Fitting a minibinder to a FabZ family dehydratase

A methionine on a loop of the target lies against both helices of the starting minibinder. The target is a 3-hydroxyacyl-ACP dehydratase of the FabZ family, from Burkholderiales, and the binder has 86 residues. Nothing here has been measured: every structure and outcome is a computed prediction.

Target sequence: MNFDAAHILHVMPQRYPMLLIDRFEALPDPERGLAFKNITLNEPCYQHVQGTPVADEMLAYPLALLLESFGQGVGLLLSQQGFLAQTQEQWAVVFGEFIGVEVKGGAYPGDRLRHEIKLDLVSATMAVASGETRVGERSIVSYRSVKVFRVPHATLVRELSDA

Starting binder: MSKEDKLKVLAKTMEMYQLQNRINRLQARYDADPSDEIAAAIQAKKDRMNELIGEIDELQEQDLEENGEITPWAALGPVPDDEDDL

Structure prediction before any mutation:
């Protein structure tokens, strides 16, 4: 089952310029999913790239956004488990630990990120995922174990305020 | 990555999502009543977001160089909202 843009907007809280998934494809295995992000020259991260020649490294899609995009794909897959459902208490989803993240390459304008995601464990407040990001046939990032937590907003604010 | 660095990445990511919320509120105001002041405020928040991306990248690249793998960072869904638009 594929999610169109309207469905992604319905289930995901992120919006422009932090919505980094264009398409999601459910697989027969409900613990697996595919999420996609097209990288264009019109991305906000490229807004100040000027002049010619432009160095290749200036056009690399930022690792922070690539990893965030993978996390949003995990979030979409988790939405099918009810993990993102809000209650009367407001909460955030926090990626607490990434183990075995290996960066093998990068992505550039014209590329499509393909996040291949597997949920290894899902509980009421925590999930563990693994996966891989590909561009075409190239594996550019692999993720051995990604821990995801639901955290009340009050707890998150307190942790960031404590010194 | 140290606990302090993890908290920095979390805080910067939270600020990025707060900027998202501010941009969207300002865009709604602009759509209703366009002005150069609102357009400039939107652009300033986009500029700050790009700055935060670079700061997070730097922390993650340092961790990769020191540890050979990227250690944990925080990526967030809905965050506590900040009511300040400008």
């Amino acid at each position: 089952m594929n999610f169109d843009a309207a469905h992604i907007l319905h289930v995901m809280p992120q919006r422009y310029p932090m919505l980094l998934i264009d398409r999601f494809e459910a697989l027969p295995d409900p613990e697996r999913g595919l999420a996609f992000k097209n990288i264009t020259l019109n991305e906000p991260c490229y807004q100040h790239v000027q002049g010619t020649p432009v160095a290749d490294e200036m056009l690399a899609y930022p690792l922070a956004l690539l990893l965030e995009s993978f996390g949003q794909g995990v979030g979409l897959l988790l939405s099918q488990q009810g993990f993102l459902a809000q209650t009367q208490e407001q909460w955030a989803v926090v990626f607490g630990e990434f183990i075995g993240v290996e960066v093998k390459g990068g992505a550039y304008p014209g590329d499509r990120l393909r996040h291949e995601i597997k949920l290894d464990l899902v509980s009421a407040t925590m999930a563990v995922a693994s996966g891989e990001t590909r561009v075409g046939e190239r594996s550019i990032v692999s993720y051995r174990s990604v821990k995801v937590f639901r955290v009340p907003h009050a707890t998150l604010v307190r942790e960031l305020s404590d010194a | 990555m140290s606990k302090e660095d993890k908290l920095k990445v979390l805080a910067k990511t939270m600020e990025m999502y707060q900027l998202q919320n501010r941009i969207n509120r300002l865009q709604a105001r602009y759509d209703a009543d366009p002005s150069d002041e609102i357009a400039a405020a939107i652009q300033a928040k986009k500029d700050r977001m790009n700055e935060l991306i670079g700061e997070i990248d730097e922390l993650q690249e340092q961790d990769l160089e020191e540890n050979g793998e990227i250690t944990p960072w925080a990526a967030l869904g809905p965050v506590p909202d900040d009511e300040d638009d400008l």

That methionine is Met18. Around it, the site takes in neighboring loops, helices and a stretch of strand. Each design makes one or two swaps in the incumbent, the best binder so far, and is compared with it.

(1) L7M alters the binder's first helix, where Leu7 only grazes target Glu159 and Leu160. The design ranks far lower. Met7 packs against both residues and Ala163, but binder Ile23 loses target Pro17, and binder Lys46 its hydrogen bond to Tyr16. Extra contact at the rim may come at the expense of the fit near the center.

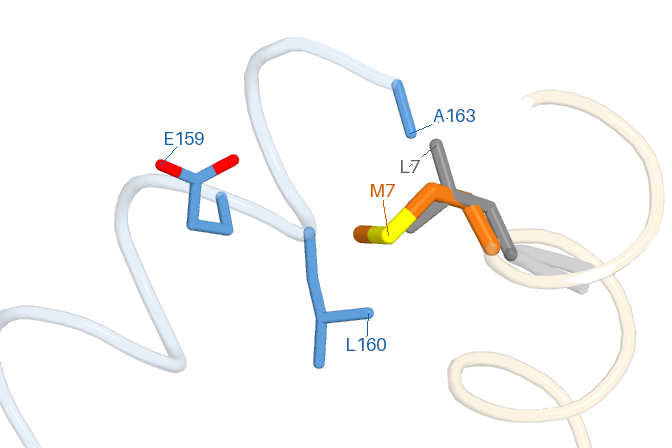
L7M beside target Glu159, Leu160 and Ala163, with the old side chain gray, the new one orange and target residues blue. In every panel, a dashed line is a polar contact in that particular model; the text counts only contacts that most of the models share.

(2) L76E puts an acid in the binder loop where Leu76 rests on target Val93. The swap is computed to be strongly unfavorable, and the complex has no reliable placement. A carboxylate is costly to strip of water, and a valine probably offers it nothing in return.

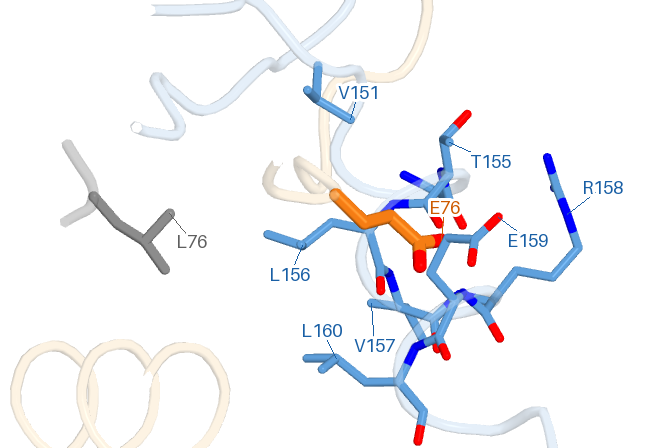
L76E overlaid on the earlier pose, with target Val151 and Ala154 through Leu160.

(3) Q20W replaces binder Gln20, which lies against target Gln14, Arg15, Pro17 and Met18 and hydrogen-bonds to the Arg15 backbone. This design ranks far lower, and its binding mode is uncertain. A rigid indole may be too broad for a space that accommodates a slender, flexible chain.

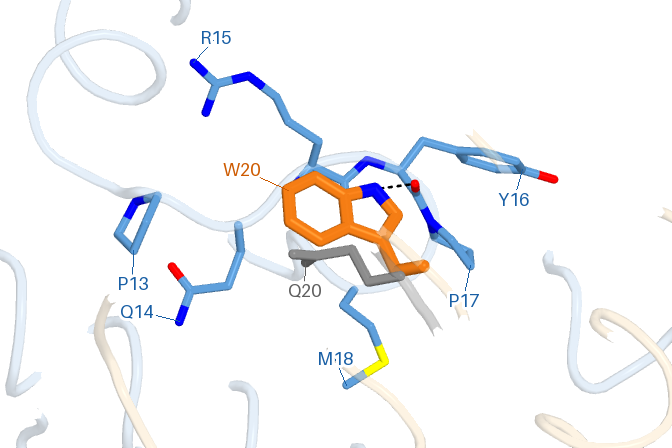
Q20W at the target loop from Pro13 to Met18.

(4) L10V and W73M come together. Binder Leu10 packs against target Leu156 and Leu160, while Trp73, in the binder's strand, skims Glu68, Phe95 and Gly96. The pair is computed to be strongly unfavorable. Val10 keeps only Leu160, Met73 meets Ala64, and binder Pro78 and Pro80 lose their hold on target His153. The binder appears to shift, though neither swap can be singled out.

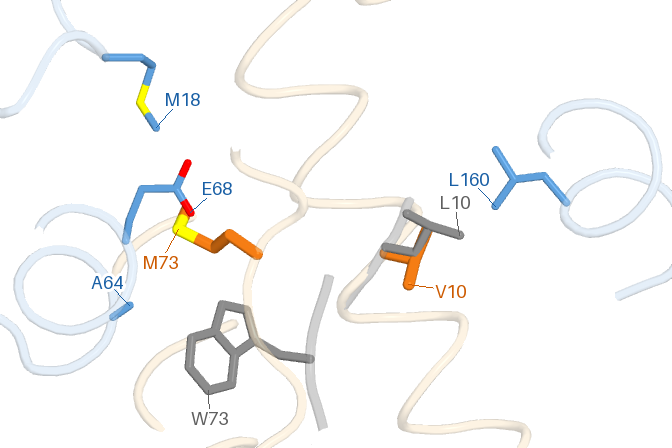
W73M and L10V, with the old binder overlaid on the new pose, near target Met18, Ala64, Glu68 and Leu160.

(5) L10S removes the same binder leucine from target Leu156 and Leu160, and A11G trims an alanine that brushes Leu160. The design ranks lower. Neither new residue keeps a stable contact. The lost hydrophobic cover could be responsible, as could glycine's tendency to loosen a helix.

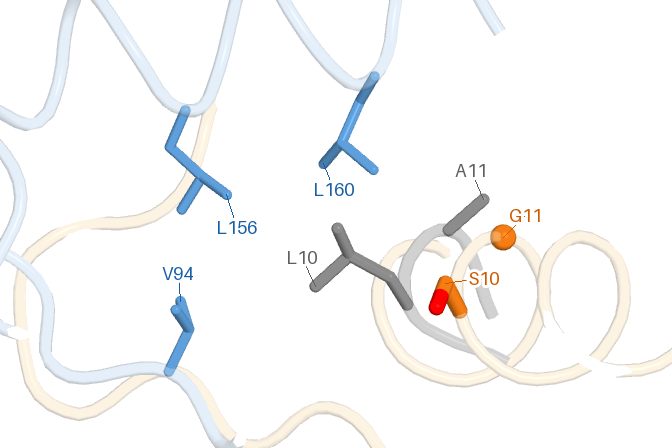
L10S and A11G with target Val94, Leu156 and Leu160.

(6) L76A shortens binder Leu76, the partner of target Val93, to a methyl group. The result ranks far below the incumbent. Ala76 makes only glancing contact with Pro13, Gln14 and Val93. Taken with the glutamate variant, this suggests that the position needs nonpolar bulk and that mere absence of charge is insufficient.

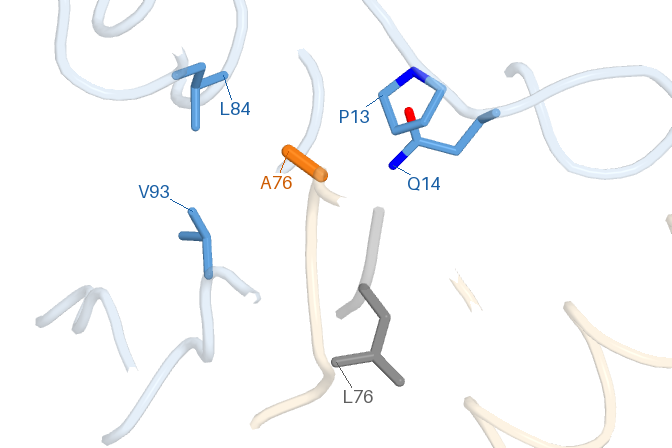
L76A, with the old binder overlaid on the new pose, among target Pro13, Gln14, Leu84 and Val93.

(7) N24F and D47T change polar residues on both binder helices: Asn24 hydrogen-bonds to the backbone of target Tyr16, and Asp47 to His48. The combination is computed to be strongly unfavorable, with no dependable pose. Phenylalanine cannot replace the amide's bond and threonine may fall short of the histidine, but their separate costs are unknown.

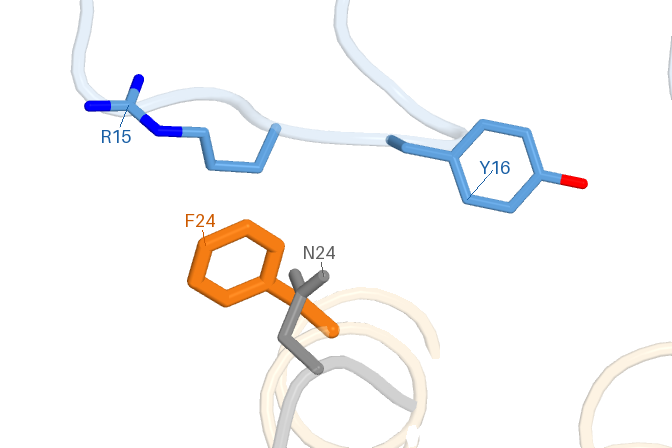
N24F overlaid on the earlier pose, beside target Arg15 and Tyr16.

(8) Y17A takes the ring from binder Tyr17, which packs against target Gln14, Met18 and Glu68 and hydrogen-bonds to Glu68 and Gln72. The design ranks far lower, and its position on the target is unresolved. Tyrosine probably suits this mixed surface because its ring covers nonpolar atoms while its hydroxyl serves polar ones. Alanine does neither.

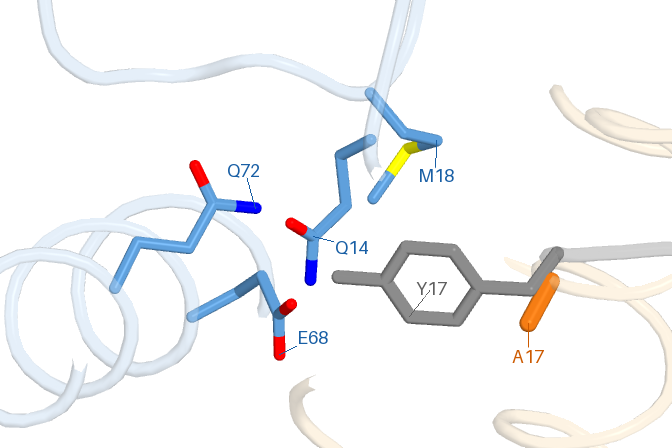
Y17A with target Gln14, Met18, Glu68 and Gln72.

(9) T13R and I53D introduce charges. Binder Thr13 is in slight contact with target Glu68, and Ile53 sits on Pro62 and Leu65. Together the swaps are computed to be strongly unfavorable, and no trustworthy arrangement emerges. An aspartate on a hydrophobic patch is a plausible cause, although crowding by the arginine cannot be excluded.

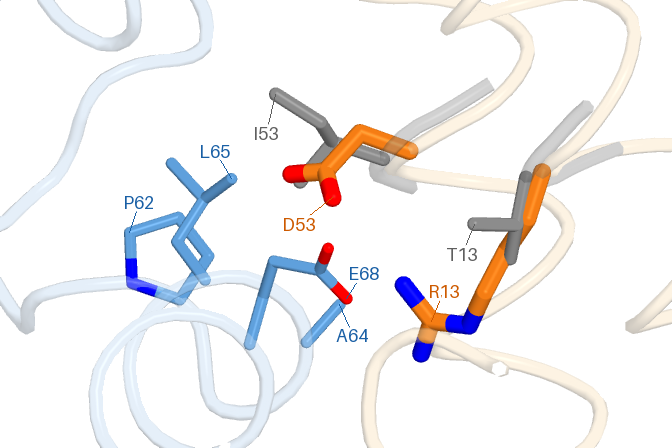
I53D and T13R overlaid on the earlier pose, near target Pro62, Ala64, Leu65 and Glu68.

(10) Q20M is paired with P72Y. Binder Gln20 nestles against target Gln14, Arg15, Pro17 and Met18, bonding to the Arg15 backbone, while Pro72 hardly reaches Glu97 and Phe98. The design ranks far higher and becomes the incumbent, carrying both swaps forward. Met20 keeps the packing without the hydrogen bond. Tyr72 lies against target Leu67 and Phe98 and forms a backbone hydrogen bond with Phe98. Proline lacks an amide hydrogen, so replacing it plausibly helps the two strands pair, while methionine may suit the nonpolar Pro17 and Met18. The credit cannot be divided between them.

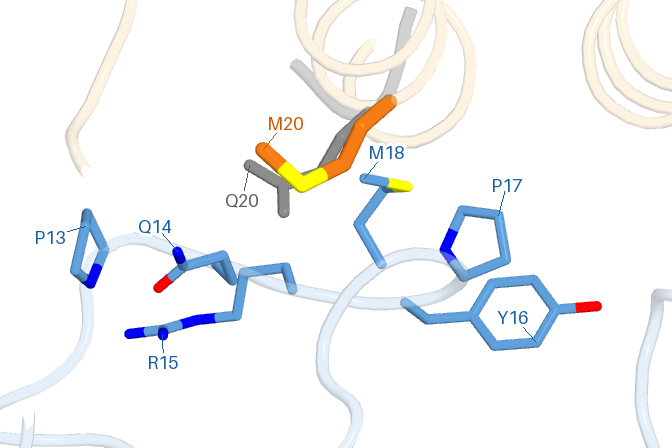
Q20M against the target loop from Pro13 to Met18.

(11) E69Y replaces a binder loop residue, Glu69, that touches target Gly100 and forms a salt bridge with Arg144. The swap is computed to be unfavorable. Tyr69 still touches Gly100, but a neutral ring cannot supply the ion pair, which likely explains the decline.

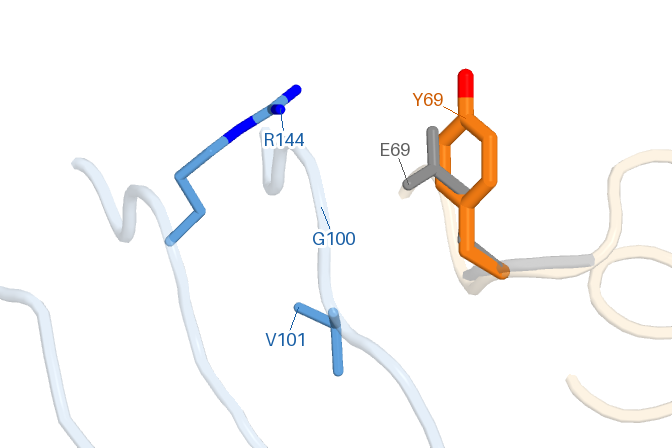
E69Y with target Gly100, Val101 and Arg144.

(12) K46P accompanies E69Y. Binder Lys46 packs against and hydrogen-bonds to target Tyr16, and its backbone bonds to Gln47; Glu69 again starts with Gly100 and Arg144. This design ranks lower. Pro46 only brushes Pro44 and Gln47, and Tyr69 settles on Ile99 without the salt bridge. A new ion pair between binder Lys6 and target Glu97 appears not to compensate. Since E69Y is unfavorable alone, the proline's own effect is unclear.

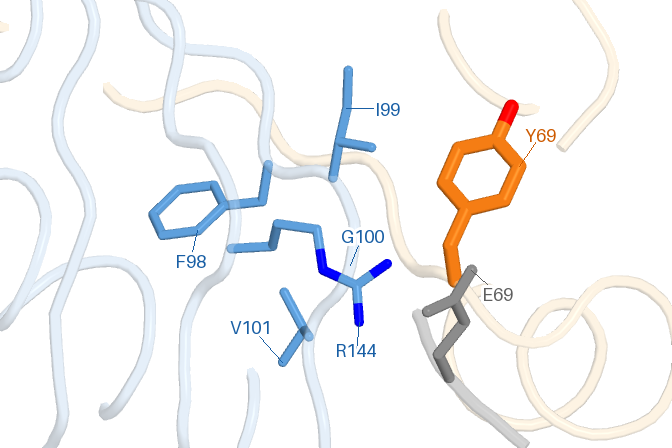
E69Y with target Phe98 through Val101 and Arg144.

(13) M14Q and M20W both lie on the binder's first helix. Met14 is barely in reach of target His153, and Met20 fits against Gln14, Arg15, Pro17 and Met18. The pair ranks far lower. Gln14 of the binder gains a hydrogen bond to His153. Trp20 picks up Pro13 but loses Pro17, as does binder Ile23. This echoes design 3 and again suggests that an indole is too bulky here, though the other swap may contribute.

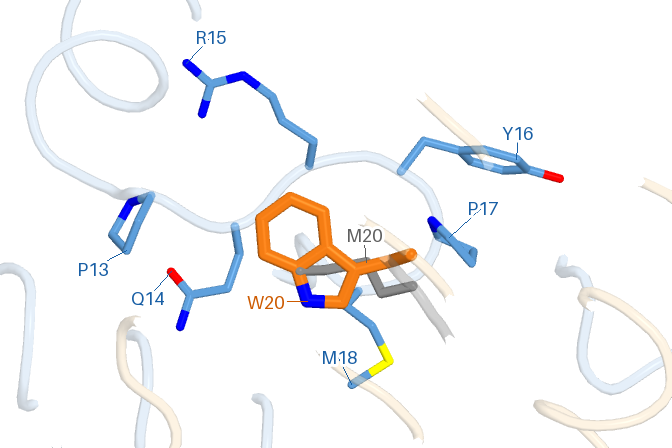
M20W at target residues Pro13 through Met18.

(14) M16F and N24D alter binder Met16, which leans on target Met18, and Asn24, which bonds to the Tyr16 backbone. The outcome is computed to be strongly unfavorable, and the pose cannot be assigned with confidence. Aspartate cannot donate a hydrogen bond as asparagine does, and phenylalanine adapts less readily than methionine. Either could matter, although both designs that replace Asn24 fare badly.

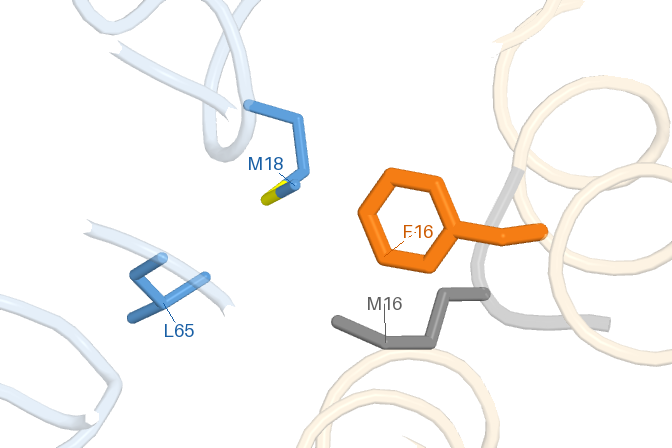
M16F beside target Met18 and Leu65.

(15) M49W enlarges a residue on the binder's second helix, where Met49 packs against target Pro17 and Met18. The design ranks higher, and the swap is kept in the new incumbent. Trp49 retains both partners and extends to Pro44 and Leu65. Binder Asp47 and Thr71 also gain hydrogen bonds, while Lys46 loses its bond to target Gln47. Unlike position 20, this position seems to have room for an indole, whose broad face can cover a continuous nonpolar patch.

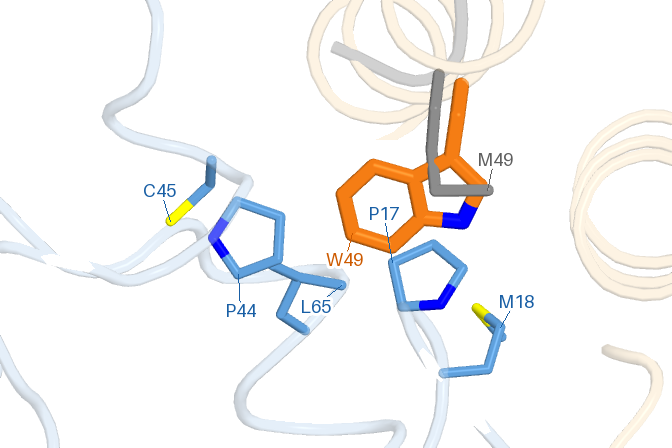
M49W among target Pro17, Met18, Pro44, Cys45 and Leu65.

(16) Y72W widens binder Tyr72, which rests on target Leu67 and Phe98 and pairs with the Phe98 backbone. The swap is computed to be unfavorable. Trp72 keeps the packing, but the backbone bond disappears, as does that between binder Ile70 and target Gly100. The larger ring probably pushes the strands out of alignment.

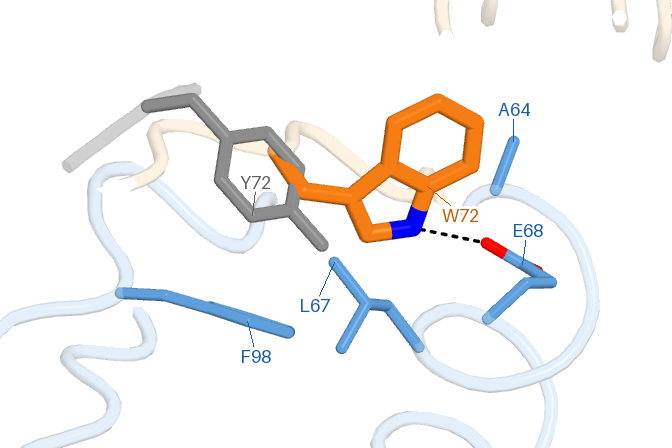
Y72W, with the old binder overlaid on the new pose, near target Ala64, Leu67, Glu68 and Phe98.

(17) N50V and A74M change binder Asn50, hydrogen-bonded to the backbone of target Pro44, and Ala74, whose backbone pairs with Gly96. The design ranks far below the incumbent. Val50 touches Cys45 but gives up the hydrogen bond. Met74 keeps its pairing and reaches Gly71 and Gln72, while binder Glu69 loses its salt bridge to Arg144. The added packing seems a poor trade for these polar links, but neither swap is isolated.

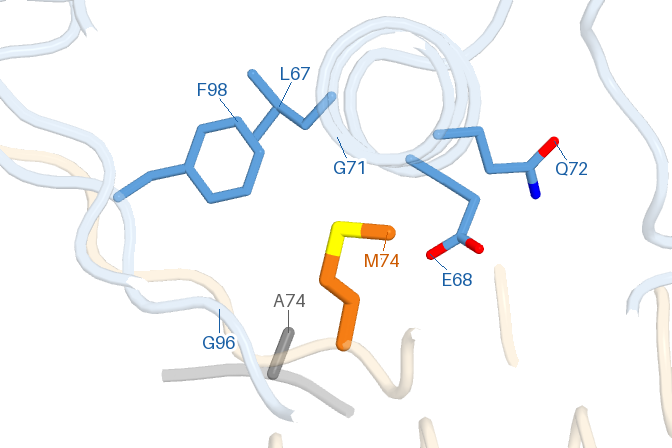
A74M with target Leu67, Glu68, Gly71, Gln72, Gly96 and Phe98.

(18) M14E joins W73Y. In the incumbent, binder Met14 packs against target Leu156, and Trp73 both packs against and hydrogen-bonds to Glu97. The pair ranks lower. Glu14 bonds to His153 in place of the leucine contact. Tyr73 takes up the contacts with Leu67 and Phe98 that belong to Tyr72 in the incumbent, and binder Ile70 loses its pairing with Gly100. The strand appears to slip by one residue, though the blame may be shared.

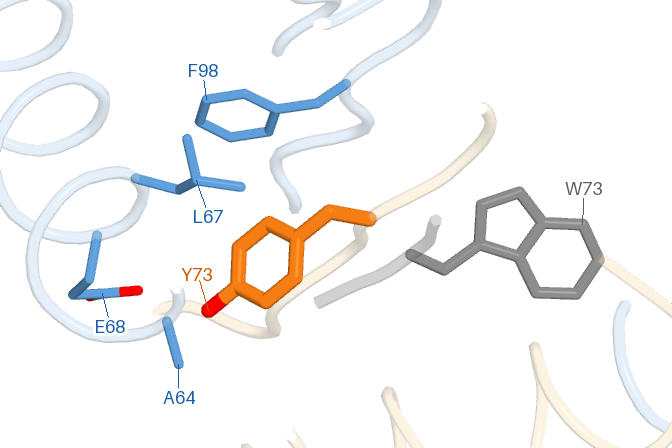
W73Y, with the old binder overlaid on the new pose, near target Ala64, Leu67, Glu68 and Phe98.

The best binder overall is design 15, which carries Q20M, M49W and P72Y. It ranks far higher than the start, and its interface is predicted with confidence.

Final binder: MSKEDKLKVLAKTMEMYQLMNRINRLQARYDADPSDEIAAAIQAKKDRWNELIGEIDELQEQDLEENGEITYWAALGPVPDDEDDL

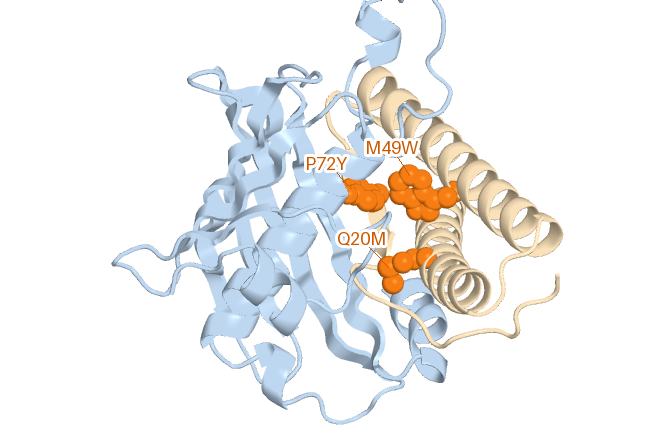
The whole final complex, with the target pale blue, the binder pale orange and side chains that differ from the start as orange spheres.

Around target Pro17 and Met18, the predictions favor nonpolar side chains sized to the available space: a flexible methionine at binder position 20 and a broad tryptophan at 49. Binder Tyr17 supplies both a ring for Met18 and a hydroxyl for Glu68, and Leu76 supplies hydrophobic bulk beside the target's strand. Evidence from paired swaps, which is less direct, also supports keeping Leu10 and Ile53 on their nonpolar patches, and Asn24, Asp47 and Asn50 as hydrogen-bonding partners.

Along target Gly96 to Val101, the predictions favor a binder strand paired backbone to backbone, with tyrosine at 72 against Leu67 and Phe98 and glutamate at 69 facing Arg144. They disfavor tryptophan at 20 or 72, a small or acidic residue at 76, and the loss of the ring at 17. Added contact at the rim, as with methionine at 7, is best avoided when it disturbs the modelled fit at the center.